# Side-chain swaps in a nanobody designed against a calcineurin-like phosphoesterase

The target is a calcineurin-like phosphoesterase domain-containing protein from Ignavibacteriota.

Target sequence: MRLAIISDIHSNLEALEKSLEVVAEQKVDKVVCLGDIIGYGANPNECIELVREATPHVLLGNHDEAALDLSKTEYFNPFARVAAEWTNKELTKANAEYVQGLPYTLELDGLLFVHSSPFEPDAWHYVLSVADAQFNFDYFTQATCFIGHSHVPHVFCDDGYTREFAAGKKFIINVGSVGQPRDNDWRLSLGIVDTGRWSYENIRSDYDVEKAAEKIRKAGLPKALADRLLMGR

Starting nanobody, numbered sequentially along the chain: QVQLVESGGGLVQAGGSLRLSCAASGITVSDADSGWYRQAPGKERELVAGISGGRGHTYYADSVKGRFTISRDNAKNTVYLQMNSLKPEDTAVYYCAAEGINDYATLYWGQGTQVTVSS

The predicted pose of the binder on its target:
């Protein structure tokens, strides 16, 4: 079974379109979206519609939840909160209803999928370090859990040091962000897993980042959100 | 460990001014998004002003535009909120917040400082 995993699109239509072209070239059996389809970027409705057409396997992220319920933005950083409020006003009723129905977790082909963490998926905990991953290995039984949320791709193994996906070991794998990378590489990030060959690849690809940034500026969203796309921050 | 310490709150008459300070340790304010929030009794915490890491792009809530200014002093690792033309409606506990270690991973909060504007 060969799966493509996308996450943290953040209303970045240019990155999403390019990521789906890359996925099509990979000849996968299924596509999974880990959530945060929206927030930050200028194309929330278009990204929801495109994800919905691309796959039935879609999870809820914290920015998706917050755009529907602004009380969830009480503790957001200033620019994330502004973007969530703007997104709430921009969403069509049909797209808001679709996002409302998204699950926190998905098990598919013996793999676990969650936006943030297997421990308390609806509390949006980050898995950033080996120590965070070690704690989380106790909260799922599948061989591998795929996550997003931090926008930084990484492979964690329960032995604390292995970085290469293999049969017979337990992993937490962050696929990074399609629409807002934060590892100082502006290129979109996505994952390809093959359970028949026991292989995993994090793919980075360029996209029209200048167009995405210009749309943020033209929408009247905070300019910081446009600038950071260019820097991968 | 990250620590944010607010100061500068107090009682002031309407039309007056106050300057709030948020001294940070454990993070570098020039590298992180930060902001000022406020919470009046019985209300949700609301964003008042924000300043981005790097270039220092600012944001202001409509209710404070033209009256409040957010700024930072990178050498002192401190974020400021200059509050002018204060109104009784500005009465609240004011909180400083800043992003943690991995950019947007964790938002850290100060203890809050009371601002009371009397008519």
């Amino acid at each position: 079974m060969r799966l493509a995993i996308i996450s943290d699109i953040h209303s970045n239509l240019e990155a999403l379109e390019k990521s789906l072209e890359v996925v099509a070239e990979q000849k996968v059996d299924k596509v999974v979206c880990l959530g945060d389809i929206i927030g930050y970027g200028a194309n929330p409705n278009e990204c929801i519609e495109l994800v919905r057409e691309a796959t039935p396997h879609v999870l809820l992220g914290n920015h998706d939840e917050a755009a529907l319920d602004l009380s969830k933005t009480e503790y957001f950083n200033p620019f994330a909160r502004v973007a969530a409020e703007w997104t709430n006003k921009e969403l069509t009723k049909a797209n808001a209803e679709y996002v409302q129905g998204l699950p926190y977790t998905l098990e598919l082909d013996g793999l676990l999928f969650v936006h943030s963490s297997p421990f308390e998926p609806d509390a949006w905990h980050y898995v950033l370090s080996v120590a965070d991953a070690q704690f989380n290995f106790d909260y799922f039984t599948q061989a591998t859990c795929f996550i997003g949320h931090s926008h930084v791709p990484h492979v964690f193994c329960d032995d604390g040091y292995t970085r290469e996906f293999a049969a017979g070991k337990k992993f937490i794998i962050n696929v990074g962000s399609v629409g807002q990378p934060r590892d100082n590489d502006w290129r979109l990030s996505l994952g390809i897993v093959d359970t028949g060959r026991w292989s995993y690849e994090n793919i980075r690809s360029d996209y029209d980042v200048e167009k995405a940034a210009e749309k943020i500026r033209k929408a009247g969203l905070p300019k910081a959100l446009a600038d950071r796309l260019l820097m991968g921050r | 460990q990250v620590q944010l310490v607010e100061s500068g709150g107090g009682l002031v008459q309407a039309g007056g001014s106050l300057r709030l300070s948020c001294a940070a340790s454990g993070i570098t304010v020039s590298d992180a998004d930060s902001g000022w929030y406020r919470q009046a009794p019985g209300k949700e915490r609301e964003l008042v002003a924000g300043i981005s890491g790097g270039r220092g792009h600012t944001y202001y809530a409509d209710s404070v535009k033209g009256r409040f200014t957010i700024s930072r002093d990178n050498a002192k690792n401190t974020v400021y909120l200059q509050m002018n033309s204060l109104k009784p409606e500005d009465t609240a506990v004011y909180y400083c917040a800043a992003e943690g270690i991995n950019d947007y991973a964790t938002l850290y909060w100060g203890q809050g400082t009371q601002v009371t504007v009397s008519s």

All structures and binding effects described here are computed predictions, not experimental findings.

## Trial 1: I51N + Y59W

Per the model, I51N + Y59W appears to compromise binding severely. Both swaps lie in the binder's CDR2 loop, where Ile51 grazes target Phe79 and Tyr59 rests against target Val82. With a polar amide at 51 and a larger ring at 59, the nanobody has no reliable placement on the target. This trial alone cannot separate the two effects, and the starting sequence remains the working design.

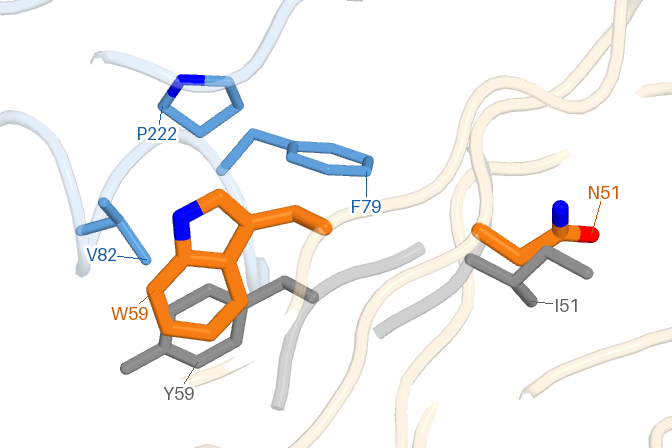
I51N + Y59W near target Phe79, Val82 and Pro222, with old side chains in gray, new ones in orange and target residues in blue. Each close-up shows one of several predicted models, with close polar atoms joined by dashes; only those that persist from model to model count as bonds in the text.

## Trial 2: A105T + T106F

Once A105T + T106F is in the sequence, predicted affinity is lower. In the binder's CDR3, Ala105 lies against target Tyr126, which Thr106 only brushes. Both swaps add bulk beside this target loop, so crowding is plausible, but the variant's position is too uncertain to confirm it. Neither swap is kept.

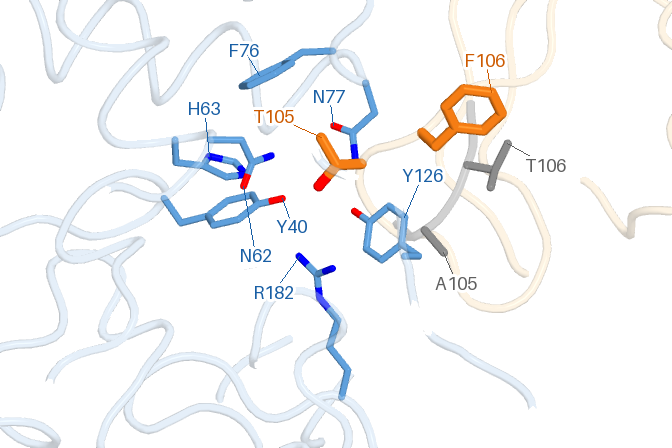
A105T + T106F laid onto the earlier design's pose, with target residues including Phe76, Asn77, Tyr126 and Arg182.

## Trial 3: D33P + R55K + Y104P

D33P + R55K + Y104P appears highly detrimental to predicted binding. Binder Asp33 in CDR1 and Arg55 in CDR2 form salt bridges with target Arg228 and Asp227 respectively, while Tyr104 in CDR3 leans on target Arg182. Proline at 33 removes a charge and constrains the backbone, lysine at 55 keeps its charge with less reach, and proline at 104 removes an aromatic ring. No dependable complex emerges to apportion the loss, and the set is discarded.

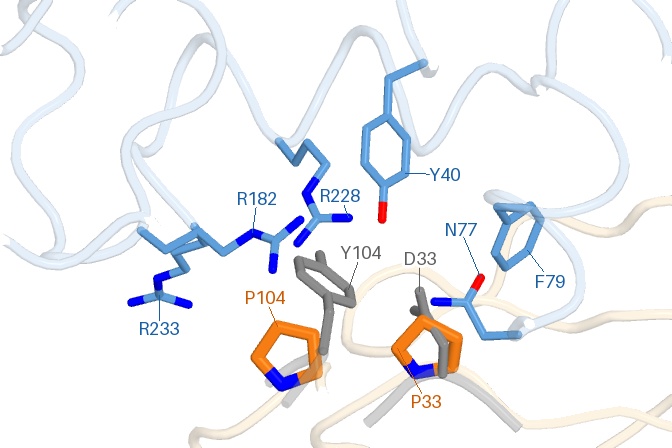
D33P and Y104P, with target residues including Phe79, Arg182 and Arg228.

## Trial 4: G35L + E99S + Y104R

G35L + E99S + Y104R seems to hurt modelled binding badly. Binder Gly35 in CDR1 just reaches target Pro78, Glu99 in CDR3 hydrogen-bonds to target Asn77, and Tyr104 meets target Arg182. Leucine may not fit, serine may be too short for the bond, and the new arginine may repel Arg182. Without a credible bound structure these remain inferences, and the working design stands.

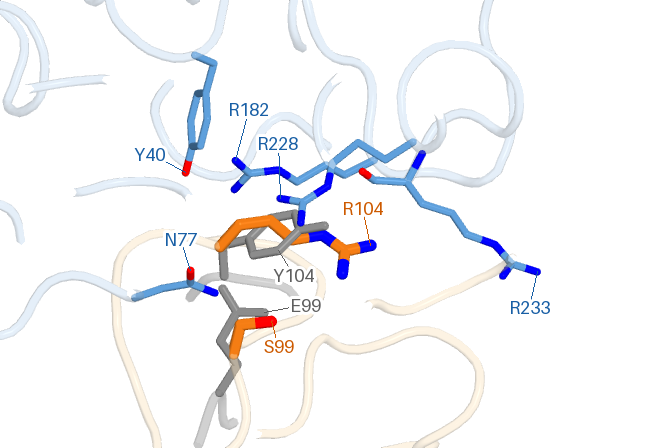
E99S and Y104R, with target residues including Asn77, Arg182 and Arg228.

## Trial 5: E99Y

Predicted binding to the target after E99Y is sharply reduced. The swap replaces the binder carboxylate that hydrogen-bonds to target Asn77 with a bulky, neutral ring, and the nanobody no longer docks convincingly. Because the swap is made alone, it suggests that glutamate's size or charge suits this loop. Glu99 stays.

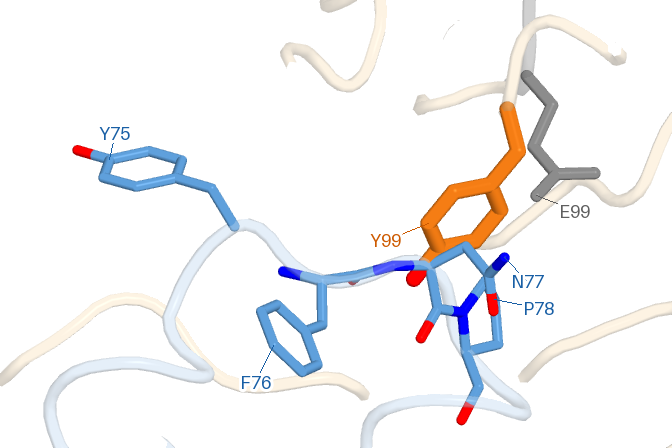
E99Y laid onto the earlier design's pose, beside target Tyr75, Phe76, Asn77 and Pro78.

## Trial 6: Y104T + T106L + L107V

Per the model, Y104T + T106L + L107V appears to compromise binding. In CDR3, Tyr104 contacts target Arg182, Thr106 skims target Tyr126, and Leu107 sits against target Asn77. The shorter, beta-branched residues at 104 and 107 could lose reach or alter the loop's shape, while position 106 loses a hydroxyl. The new contacts cannot be established, and the swaps are dropped.

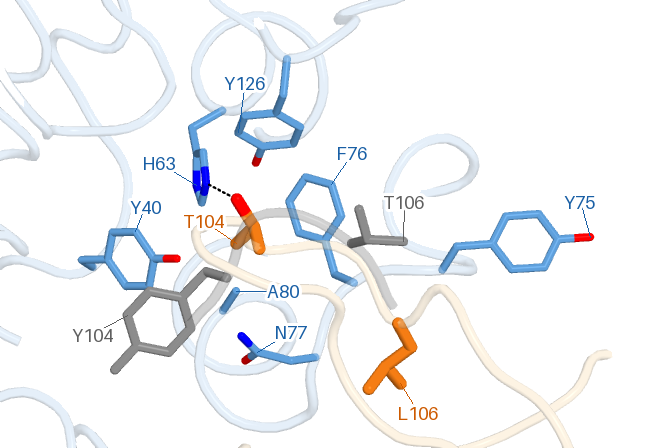
Y104T and T106L, with target residues including Tyr75, Asn77 and Tyr126.

## Trial 7: S34F

Once S34F is in the sequence, affinity is expected to be much lower. Binder Ser34 in CDR1 makes only glancing contact with target Pro78, and the variant has no trustworthy bound arrangement. Lost contact therefore explains little; a large ring may instead disturb the nanobody's own packing next to Asp33. Serine is retained.

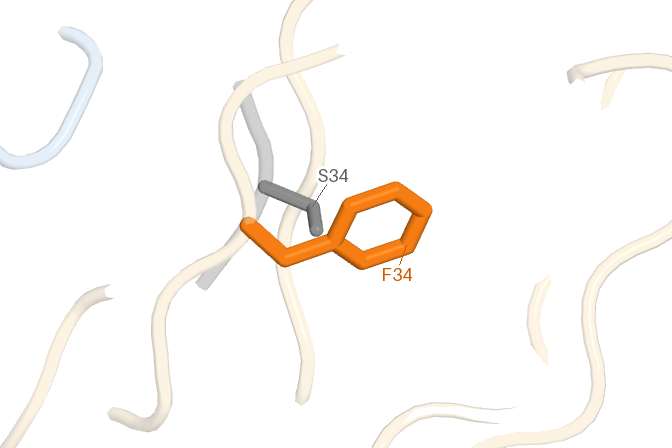
S34F, with no target residue close enough to be drawn.

## Trial 8: Y59W

Y59W appears strongly beneficial to predicted binding. Binder Trp59 rests on target Val82 just as tyrosine does, so the gain probably comes from the broader indole covering this hydrophobic spot more fully. Y59W enters the working design. The result also implicates I51N, alone or through its pairing with tryptophan, in the loss in trial 1.

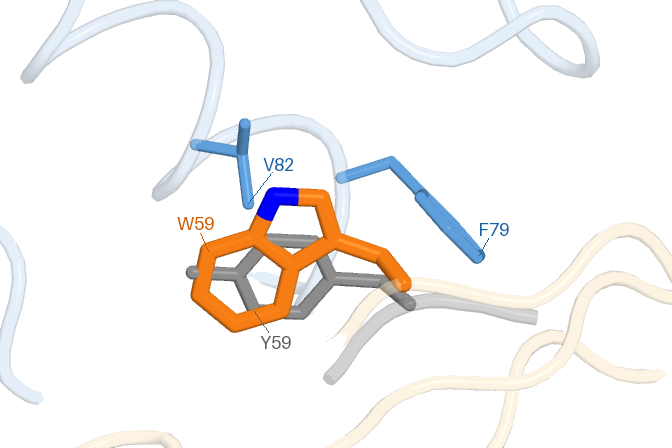
Y59W beside target Phe79 and Val82.

## Trial 9: G54L

G54L seems to hurt computed binding greatly. Binder Gly54 in CDR2 has no persistent target contact, and the leucine variant cannot be placed with confidence. Glycine permits backbone angles that leucine disfavors, which may matter in this version of the loop, but the contacts offer no explanation. The swap is not adopted.

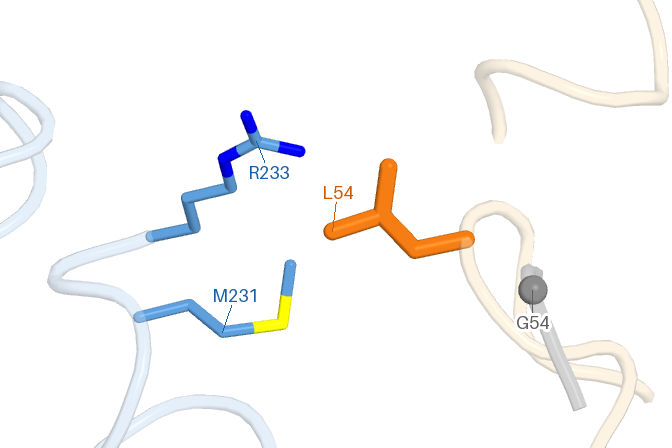
G54L near target Met231 and Arg233.

## Trial 10: G53A + H57S + Y104P

Predicted binding to the target after G53A + H57S + Y104P is improved. In CDR2, Ala53 gains a light touch on target Arg228. Binder His57 lies against target Lys223 and Ala224 and hydrogen-bonds to Asp227, whereas Ser57 only grazes Phe79, Ala224 and Asp227. Binder Tyr104, which in the working design contacts target Ser150 and Arg182 and bonds to the Ser150 backbone, gives way to a proline that brushes Tyr126.

Elsewhere, binder Trp59 gains target Pro222 and binder Leu107 moves from Asn77 to Tyr75. Framework Tyr37 trades target Pro78 and a hydrogen bond to the Phe76 backbone for packing against Arg81. The nanobody may be settling into a better overall fit, though no single swap can be credited. All three join the working design.

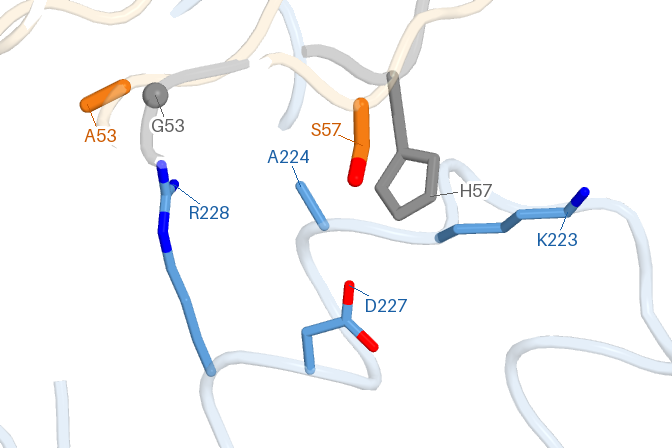
G53A and H57S beside target Lys223, Ala224, Asp227 and Arg228.

## Trial 11: R55L + I101L

Per the model, R55L + I101L appears to weaken binding. Binder Leu55 still touches target Asp227 but cannot form arginine's salt bridge, and position 101 in CDR3 loses its faint contact with target Arg228. Binder Ser57 gains packing on Ala224 and a hydrogen bond to Asp227, evidently without making up the difference. The missing charge pair is a plausible cost, and the swaps are set aside.

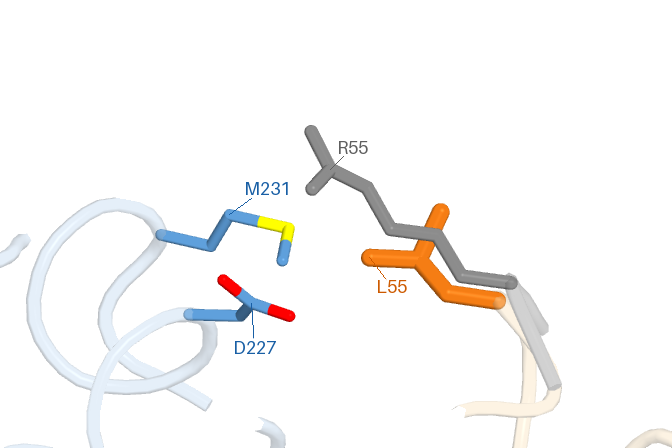
R55L beside target Asp227 and Met231.

## Trial 12: G54L + E99G + A105G

Once G54L + E99G + A105G is in the sequence, predicted affinity is lower. Binder Leu54 now nestles among target Asp227, Arg228, Met231 and Arg233, and binder Arg55 adds packing on Asp227. The binder's Asn102 and Ile101 backbone both gain hydrogen bonds to Arg228, while position 105 shifts its light contact from target Tyr126 to Tyr75.

However, Gly99 cannot hold target Asn77, and binder Asp33 loses its salt bridge with Arg228. These polar losses may outweigh the added contacts. The working design is unchanged.

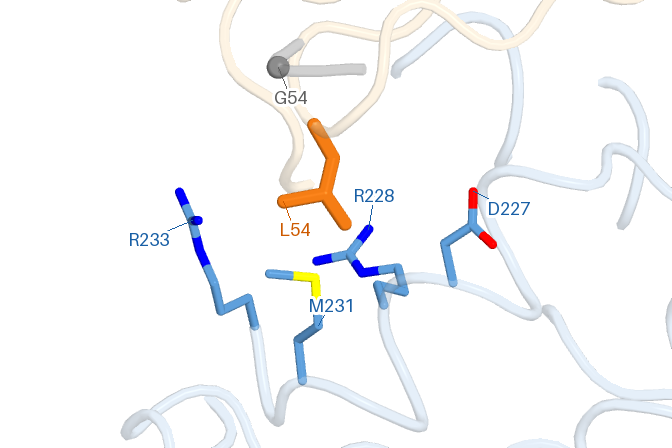
G54L among target Asp227, Arg228, Met231 and Arg233.

## Trial 13: G54L + R55L + N102D

G54L + R55L + N102D appears largely inconsequential for predicted binding. Binder Leu54 again meets target Asp227, Arg228, Met231 and Arg233, Leu55 lies against Asp227 and Met231, and Ser57 engages Ala224 and Asp227. Binder position 102 has no stable target contact before or after. The salt bridges from binder positions 33 and 55 both disappear, so the new contacts may roughly repay the lost charge pairing. The swaps are not carried forward.

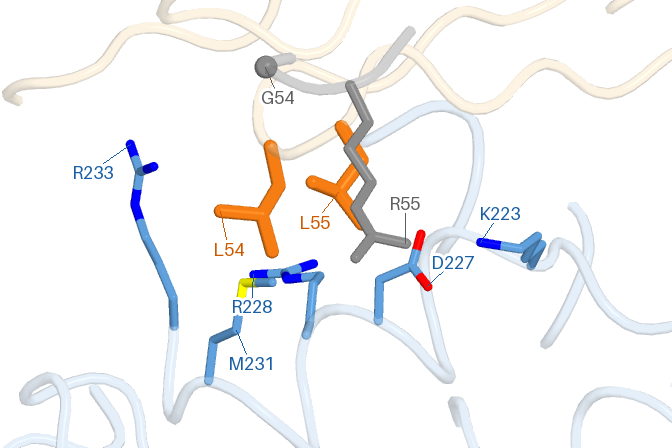
G54L and R55L with target Lys223, Asp227, Arg228, Met231 and Arg233.

## Trial 14: G50L + L107I

G50L + L107I seems to hurt modelled binding severely. Binder Gly50 in CDR2 lies just within reach of target Phe79, and Leu107 rests on target Tyr75. Leucine at 50 may take up room that Phe79 needs, while isoleucine's branching may fit Tyr75 less well. No reliable complex is available to distinguish these ideas, and both swaps are rejected.

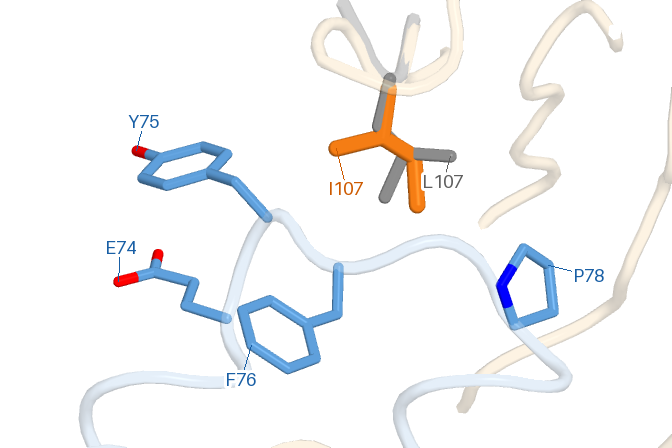
L107I laid onto the earlier design's pose, near target Glu74, Tyr75, Phe76 and Pro78.

## Trial 15: I101L + A105G

Predicted binding to the target after I101L + A105G is improved. Before and after, binder position 101 only grazes target Arg228 and position 105 only grazes target Tyr126, so the contacts do not explain the gain. Removing a beta branch and a methyl group may let CDR3 adopt a more favorable shape. Both swaps enter the working design, although each appears earlier in an unfavorable combination.

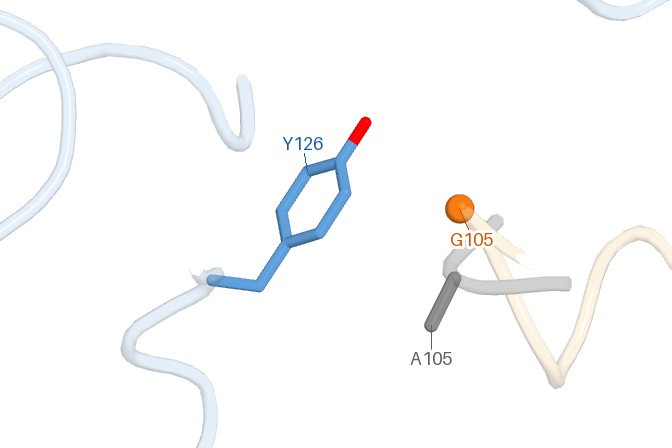
A105G beside target Tyr126.

## Trial 16: S52Y

Per the model, S52Y appears to compromise binding heavily. Binder Ser52 in CDR2 already sits against target Phe79, and with tyrosine there the nanobody finds no convincing placement. Although two aromatic rings can pack well together, this site probably lacks room for a second. Ser52 is kept.

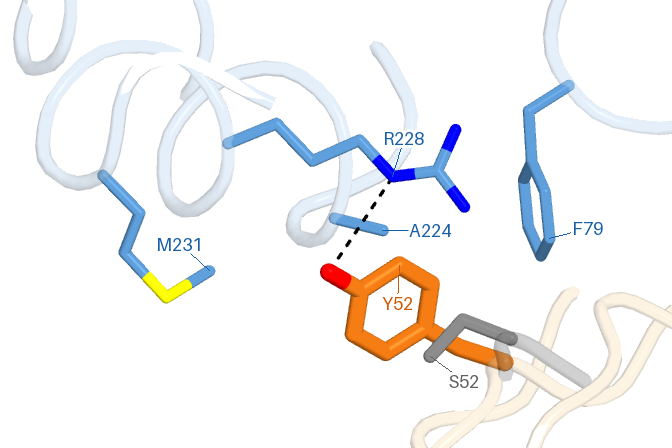
S52Y with target Phe79, Ala224, Arg228 and Met231.

## Trial 17: S57R

Once S57R is in the sequence, computed affinity is lower. In the working design, binder Ser57 rests on target Ala224. Arginine keeps that contact, reaches target Lys223 and forms a salt bridge with Asp227, so the added contacts do not account for the loss. Immobilizing a long, positive side chain near target Lys223 and binder Arg55 may cost more than the bridge returns. Serine stays.

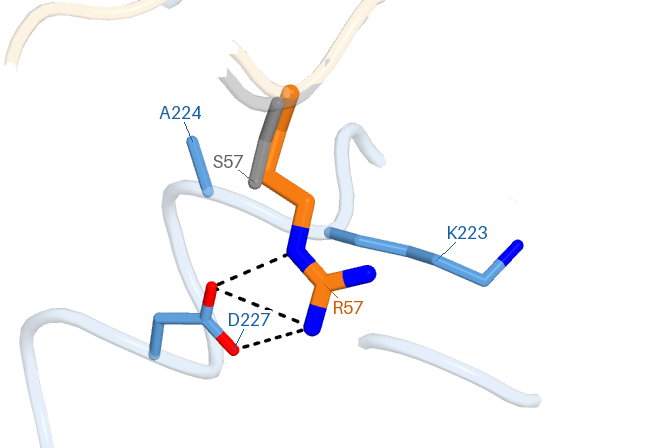
S57R beside target Lys223, Ala224 and Asp227.

## G53A + H57S + Y59W + I101L + Y104P + A105G

The best design combines the swaps from trials 8, 10 and 15. It is predicted to bind far better than the starting nanobody, with a confidently modelled interface.

Final sequence: QVQLVESGGGLVQAGGSLRLSCAASGITVSDADSGWYRQAPGKERELVAGISAGRGSTWYADSVKGRFTISRDNAKNTVYLQMNSLKPEDTAVYYCAAEGLNDPGTLYWGQGTQVTVSS

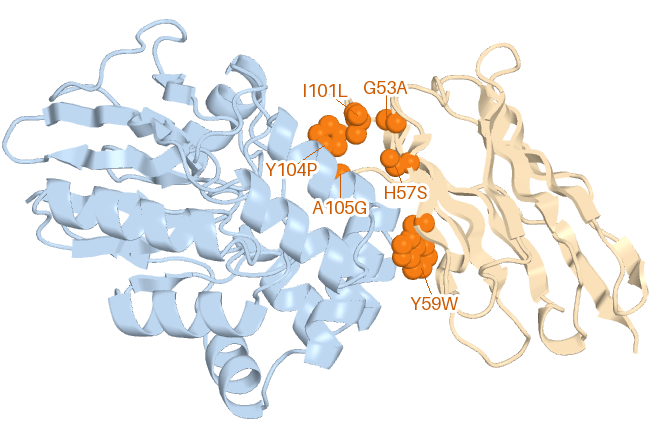
The whole final complex, with the target in pale blue, the binder in pale orange and side chains that differ from the start as orange spheres.

## What the predictions favor

The predictions favor a binder that covers the target's Tyr75 to Val82 segment with aromatic and aliphatic side chains. Binder Trp59, the only gain traced to a single swap, spans target Phe79, Val82 and Pro222. Binder Leu47, Tyr37 and Leu107 meet target Pro78, Arg81 and Tyr75 respectively, and Pro104 reaches target Leu128 in another loop.

Polar partners complete the interface. Binder Asp33 pairs with target Arg228 and binder Arg55 with target Asp227, matching adjacent opposite charges on one helix. Both Asp33 and Glu99 hydrogen-bond to target Asn77, and a backbone hydrogen bond links binder Arg45 with target Arg81. Variants that exchange the salt bridges for hydrophobic packing at best break even.

The predictions also favor serine at binder positions 34, 52 and 57, where the larger residues tried singly fare worse, and glutamate over tyrosine at 99. Leucine at 54 brings no net gain in any setting tried. Bulk at 35, 50, 105 and 106, and asparagine at 51, also look best avoided, although that evidence comes from combined swaps.